Scientist: The target is a thioredoxin domain-containing protein from Agaricomycetes, with this sequence: MLGPVCVGSDLPIKVPVKEEAPDQEFKFETLTGKNVIIGVPGAFTGTCTRQIPGYVELYEKFKEKGVKDIYVVAVNDVFVMKAWKDSFGPNAAPLRFIADDKGAFTGALGLLFDASARLGSPRSKRHVLITQDTTVEQVIVEQVASELTVTAADKVLAFV

The starting design is a 64-residue minibinder: LPRYKTPAFQQGARDYVERRFPNGPSDADIREWERYVAQAKSEDERRRYAFYLRVMRKKRRALQ

Structure prediction before any mutation:
């Protein structure tokens, strides 16, 4: 894919990511139905603390609108992503926390930015993708990665 | 309808348990969720956690 993801793009379905443990790899190639994919600059950052709880609280509303799964993706290792999920408590259980540990999934979307000064490496811009199967149908990107505006759960719920 | 009674919640909980515990939950997993139930801050929260725990116990019995 040349340039950033747009409406009509396919997800980078062959890029492996991790969930829960370093030996639990998967690819989005089998994704079906309507899904919400949230990209964030990094686990445990302040803005993410405000963003993710909204998706936890509104989870059933997303499901009632036909969303199959909600994914949270960051350029972090899987141990960090698991600890971060656990920090939200058991209400976050149904959300799927995904380690894009090499940044390859986010990079293939064209959504990396240079966060070296603050976070030590390239990281994901704050964004939300709404997909049908593996096809991107909505692309919502924060103009400033540290801000929480258009990617807040209540705003995204309106597009589902 | 209380959140714990909704089909959306219940299906999400079942999907989570199937994905997270493909070989069934351990004793430690069960104890962790028993703590969540015991420490819940509201009746709705307690019933939601109890639903997860019931699904986990059912899966473990099915695999024994």
């Amino acid at each position: 894919m040349l340039g950033p993801v747009c409406v009509g793009s396919d997800l980078p379905i062959k890029v492996p990511v991790k969930e829960e443990a370093p030996d639990q790899e998967f690819k989005f190639e089998t994704l079906t139905g309507k899904n919400v994919i949230i990209g964030v600059p990094g686990a445990f950052t302040g803005t993410c603390t405000r963003q993710i709880p909204g998706y936890v609280e509104l989870y059933e509303k997303f499901k009632e609108k036909g969303v199959k799964d909600i994914y949270v993706v960051a350029v972090n290792d899987v141990f960090v992503m698991k600890a971060w999920k656990d920090s939200f408590g058991p209400n976050a259980a149904p959300l799927r926390f995904i380690a894009d540990d090499k940044g390859a999934f986010t990079g293939a979307l064209g959504l990396l930015f240079d966060a070296s000064a603050r976070l030590g490496s390239p990281r994901s811009k704050r964004h939300v993708l709404i997909t049908q199967d593996t096809t991107v149908e909505q692309v919502i990107v924060e103009q400033v990665a540290s801000e929480l505006t258009v990617t807040a759960a209540d705003k995204v719920l309106a597009f589902v | 309808l209380p959140r714990y009674k909704t089909p959306a919640f219940q299906q999400g909980a079942r999907d989570y348990v199937e994905r997270r515990f493909p070989n069934g939950p351990s004793d430690a997993d069960i104890r962790e969720w028993e703590r969540y139930v015991a420490q819940a801050k509201s009746e709705d929260e307690r019933r939601r956690y109890a639903f997860y725990l019931r699904v986990m116990r059912k899966k473990r019995r099915a695999l024994q």

Where do the two meet?

Colleague: The structures, and every verdict on whether a swap helps, hurts or leaves binding alone, are computed rather than measured. The binder's three helices gather Tyr16, Trp33, Tyr36, Tyr49 and Tyr52 around the target's Pro90, Asn91 and Ala93, and binder Arg48 and Tyr49 hydrogen-bond to that asparagine.

The rest of the site is largely charged. Binder Arg3 forms salt bridges with target Glu57 and Glu60, while binder Ala8 and Phe9 rest against that same Glu60. Binder Arg19 lies along target Arg96, and binder Arg20 pairs with target Glu20.

Scientist: Call the best design so far the template. What does Y16W, in the binder's first helix, do to it?

Colleague: That variant ranks far worse. Binder Tyr16 sits against target Ala93, and with tryptophan there the model finds no reliable placement for the binder. The larger double ring may not fit the space beside the alanine.

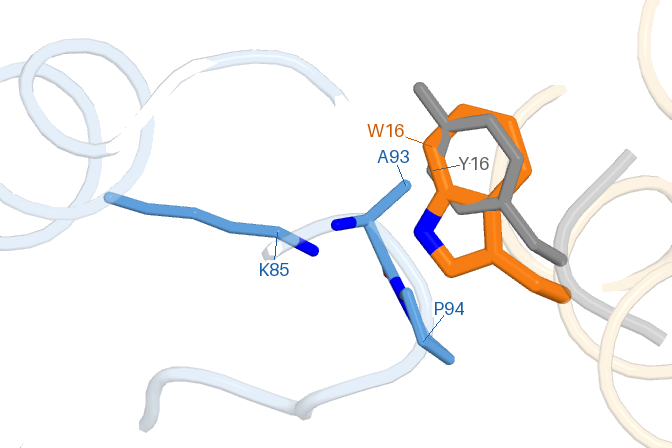
Y16W is shown with the old side chain in gray, the new one in orange, and target Lys85, Ala93 and Pro94 in blue. These views use one predicted model apiece and draw its polar contacts as dashes; some don't hold up in repeat predictions, and the text doesn't count them.

Scientist: And Y16M at the same position?

Colleague: It ranks worse than the template, again without a dependable binding geometry. Methionine is hydrophobic and flexible, but lacks a flat ring and a hydroxyl. Together, these swaps suggest that the surface around target Ala93 suits tyrosine's particular shape or polarity.

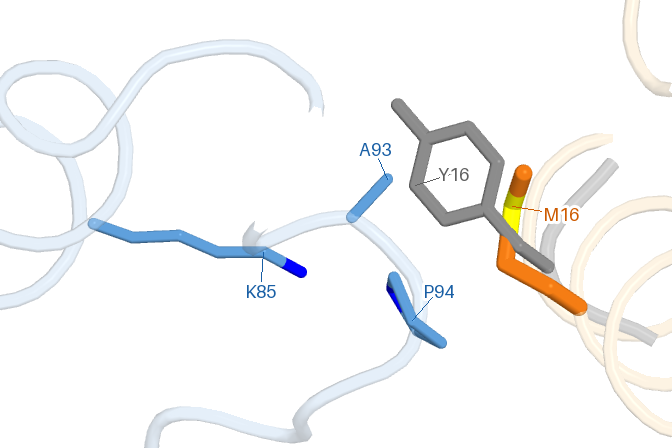
Y16M is shown near target Lys85, Ala93 and Pro94.

Scientist: How about Y49K, in the binder's third helix?

Colleague: The swap is predicted to be very damaging. Binder Tyr49 lies against target Pro90 and Asn91 and hydrogen-bonds to the latter, whereas the lysine variant has no convincing docked position. Aromatic rings stack well on proline, and a slender, charged chain is probably a poor substitute.

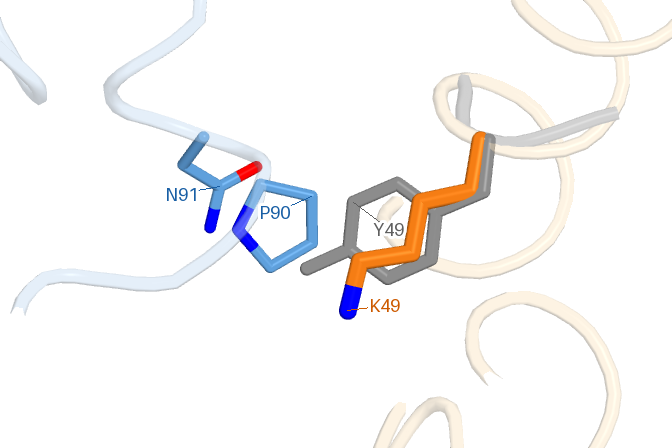
Y49K is overlaid on the template's pose beside target Pro90 and Asn91.

Scientist: What happens with E45D, in that same helix?

Colleague: This variant is far more likely to bind, by the model, and becomes the template. Binder Glu45 only grazes target Asn91, but Asp45 hydrogen-bonds to it, while binder Arg48 gives up its own bond to that residue. Aspartate keeps the charge on a chain one carbon shorter, which may hold the carboxylate in a better position to accept a hydrogen bond.

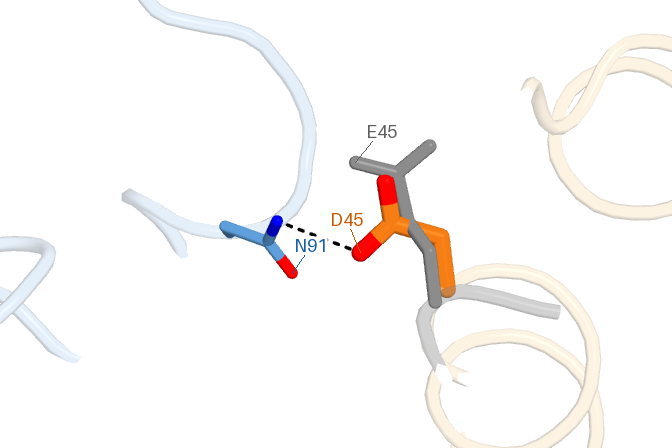
E45D is shown with target Asn91.

Scientist: What about F51Y, also in the third helix?

Colleague: It is predicted to be tolerated, ranking about the same, so the template keeps Phe51. Neither ring makes a lasting contact with the target, which is probably why the added hydroxyl matters so little.

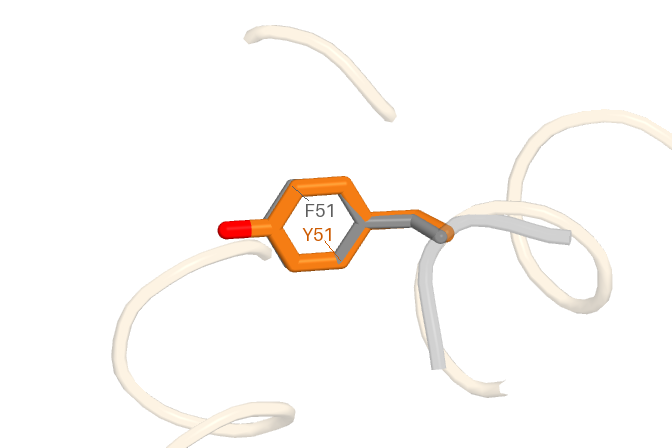
F51Y is shown with no target residue near enough to draw.

Scientist: Back in the first helix, how does R19I fare?

Colleague: It ranks far worse. In this template, binder Arg19 forms a salt bridge with target Glu19 and leans on target Arg96 despite their like charges. With isoleucine, the binder's placement becomes uncertain. Any relief from repulsion seems to be outweighed by losing arginine's reach and its charge pairing.

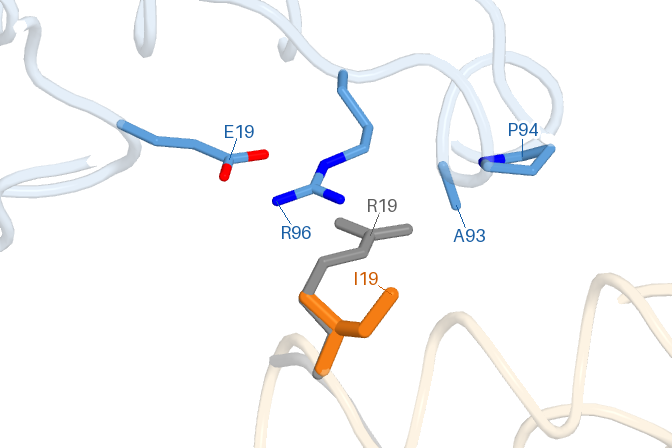
R19I is overlaid on the template's pose near target Glu19, Ala93, Pro94 and Arg96.

Scientist: What does Y49L do?

Colleague: By the model, it makes the design much less likely to bind. Here binder Tyr49 covers target Pro90 and Asn91, and the leucine variant yields no trustworthy complex. Leucine is uncharged, so the missing tyrosine is a likelier common cause at this position than lysine's charge.

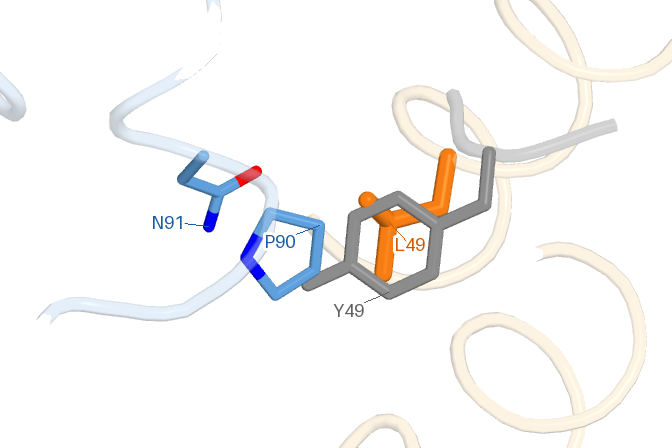
Y49L is shown beside target Pro90 and Asn91.

Scientist: And R20K, in the first helix?

Colleague: That ranks better, so Lys20 joins Asp45 in the template. Like the arginine, binder Lys20 forms a salt bridge with target Glu20 and sits near the positive target Lys82, though it no longer presses against the glutamate. The smaller charged tip may be easier to accommodate, but the contacts don't really explain the gain.

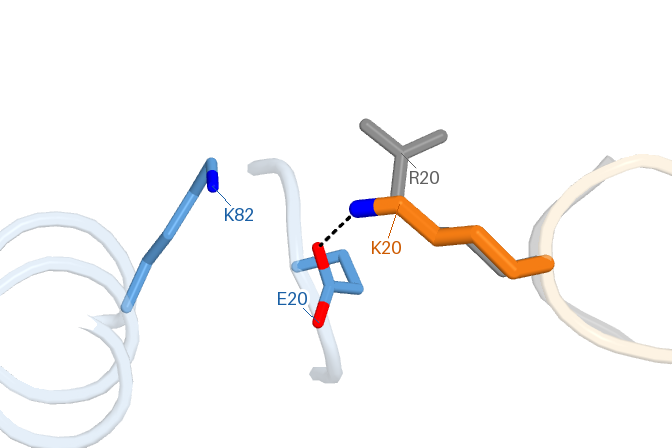
R20K is shown with target Glu20 and Lys82.

Scientist: How does R48Y, in the third helix, compare?

Colleague: It ranks far below the template. Binder Arg48 now merely brushes target Glu60 and Asn91, yet tyrosine leaves the model unsure where the binder sits. Such light contacts don't account for the drop, though a rigid ring might crowd the interface.

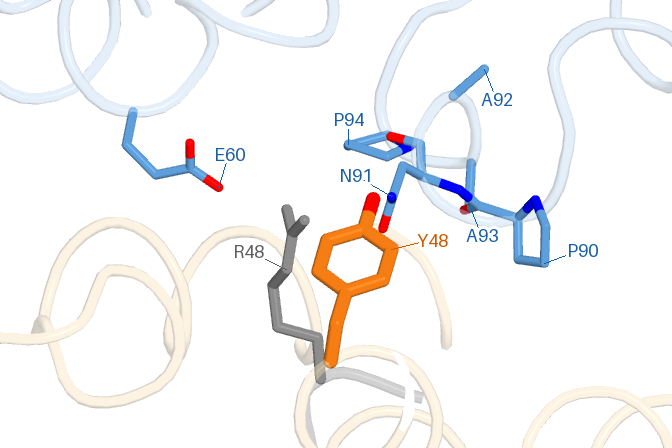
R48Y is overlaid on the template's pose near target Glu60 and the stretch from Pro90 to Pro94.

Scientist: What is the prediction for K20W?

Colleague: The swap is predicted to be highly damaging. Binder Lys20 pairs with target Glu20, while the tryptophan variant settles into no clear arrangement. Both lysine and arginine can make that salt bridge, so lost charge is a plausible cause, perhaps compounded by bulk.

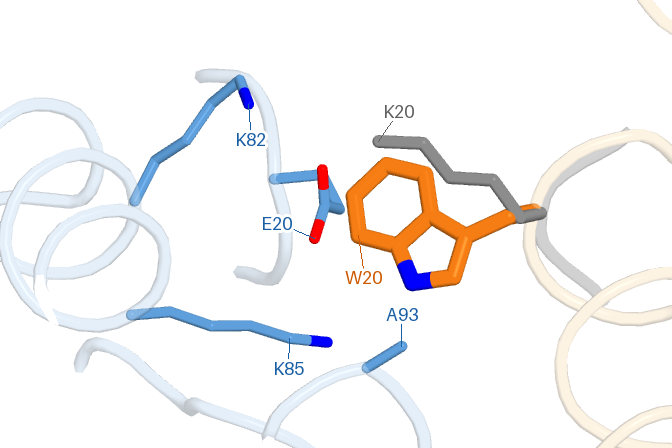
K20W is overlaid on the template's pose among target Glu20, Lys82, Lys85 and Ala93.

Scientist: What about A8I, early in the first helix?

Colleague: The variant ranks worse. Binder Ala8 touches target Glu60, and isoleucine extends that contact to target Lys63 and Glu64, but binder Phe9 loses its hold on Glu60. The branched, greasy chain may displace its neighbor while offering little to such a charged helix.

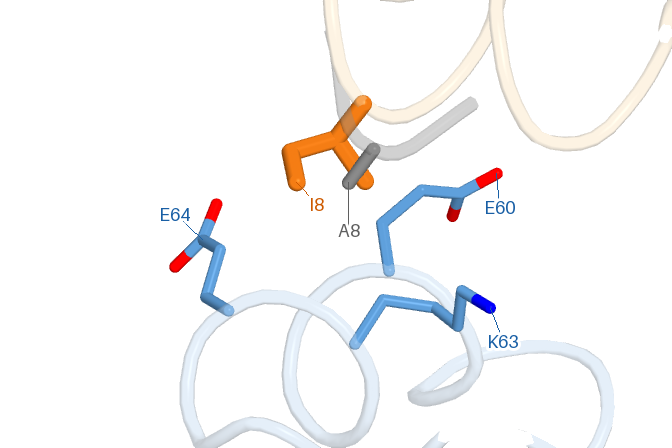
A8I is shown against target Glu60, Lys63 and Glu64.

Scientist: And Y49L on the present template, with Lys20 in place?

Colleague: It ranks far worse here too. Binder Tyr49 contacts target Pro90 and Asn91, with a hydrogen bond to the asparagine, whereas leucine reaches only the proline. Elsewhere, binder Arg3 loses its salt bridge to target Glu57, and binder Ala8 shifts from target Glu60 to Lys63. That suggests the tyrosine helps seat the whole binder.

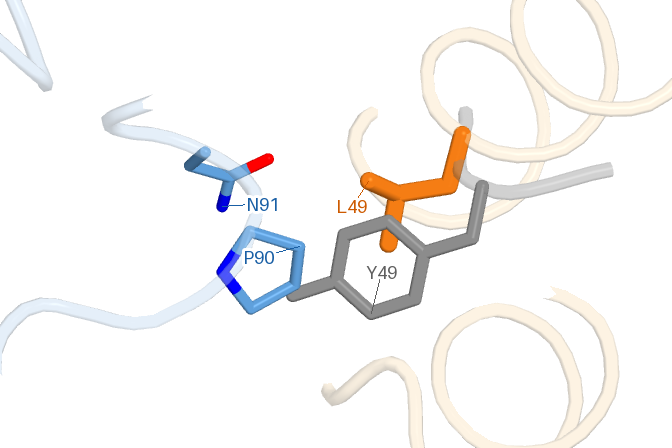
Y49L is shown next to target Pro90 and Asn91.

Scientist: What does D45E do?

Colleague: It leaves the design less likely to bind, by the model, so Asp45 stays. Either side chain hydrogen-bonds to target Asn91 here, but with glutamate, binder Arg3 loses a hydrogen bond to the backbone of target Glu57. Aspartate's advantage may therefore lie in the geometry it allows, beyond simply making the bond.

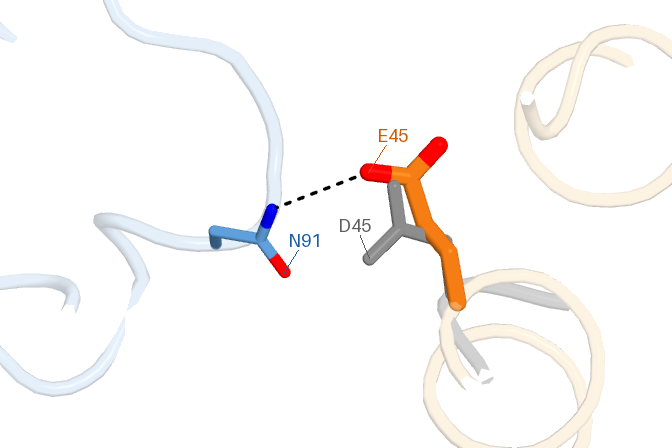
D45E is shown with target Asn91.

Scientist: How does R48L turn out?

Colleague: It ranks worse. Binder Arg48 skims target Glu60 and Asn91, and leucine keeps only the faint touch on Asn91. Binder Arg3 also loses both its salt bridge and its backbone hydrogen bond to target Glu57. Since tyrosine ranks poorly too, a flexible positive chain here may help orient the binder toward the target's acidic helix.

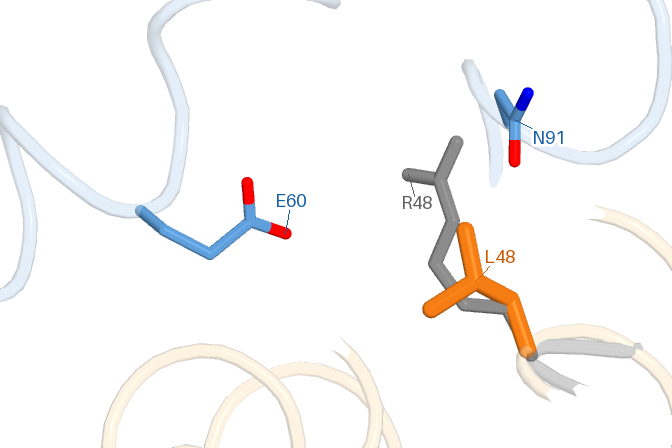
R48L is shown near target Glu60 and Asn91.

Scientist: What about A8R?

Colleague: That swap is predicted to be severely damaging. Binder Ala8 nestles against target Glu60, and although arginine could in principle pair with it, no credible complex emerges. Taken with isoleucine, this points to limited room at the position.

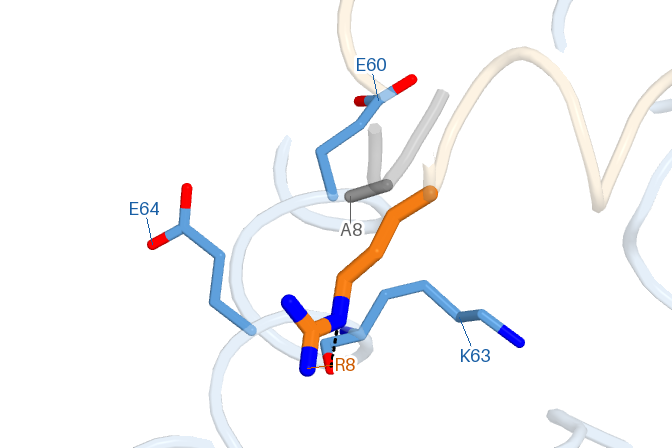
A8R is shown beside target Glu60, Lys63 and Glu64.

Scientist: And Y36D, in the binder's second helix?

Colleague: The model makes it far less likely to bind. Binder Tyr36 rests on target Pro90, and the aspartate variant cannot be placed with any assurance. A short, charged side chain presumably cannot replace the broad surface that the ring offers proline.

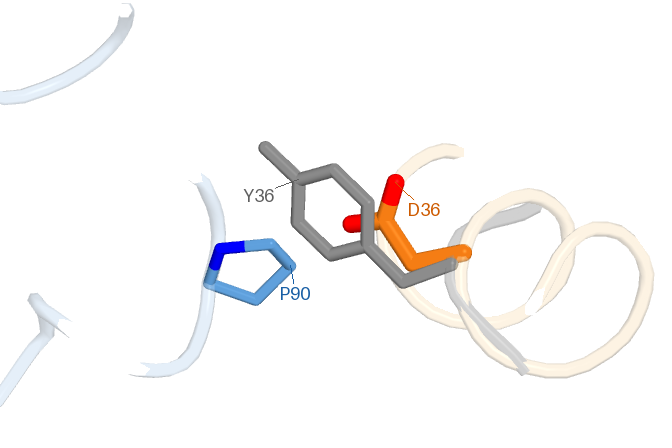
Y36D is overlaid on the template's pose by target Pro90.

Scientist: Which design is best overall?

Colleague: The one carrying E45D and R20K, which ranks far better than the start and has a confidently predicted interface: LPRYKTPAFQQGARDYVERKFPNGPSDADIREWERYVAQAKSEDDRRRYAFYLRVMRKKRRALQ

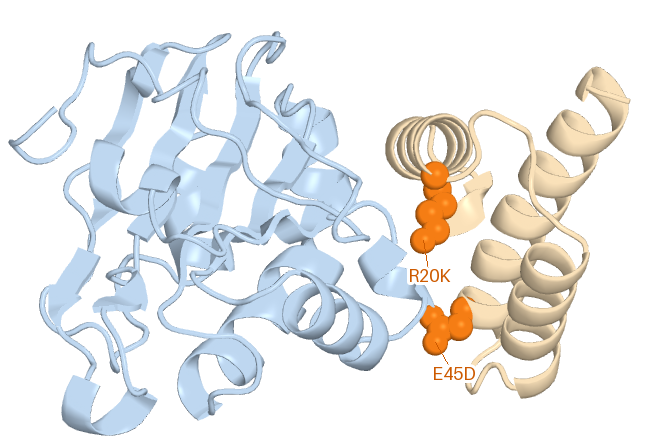
The whole final complex is shown with the target in pale blue, the binder in pale orange, and the side chains changed by E45D and R20K as orange spheres.

Scientist: So what does this target want from a binder?

Colleague: The predictions favor aromatic rings around target Pro90, Asn91 and Ala93, with tyrosine preferred to every replacement tried at binder positions 16, 36 and 49. Binder Trp33 and Tyr52 share that patch, though no swap tests them. At binder position 45, they favor a short aspartate that hydrogen-bonds to target Asn91.

Around that patch, they favor positive side chains on the binder: Lys20 facing target Glu20, and arginine at positions 19 and 48. Binder Arg3, also untested, pairs with target Glu57 and Glu60, and its link to Glu57 weakens in several lower-ranked variants. Binder position 8 does best as a small alanine, with Phe9 beside it on target Glu60. The predictions argue against adding bulk there, replacing the interface tyrosines, or trading the positive side chains at 19, 20 and 48 for hydrophobic or aromatic ones.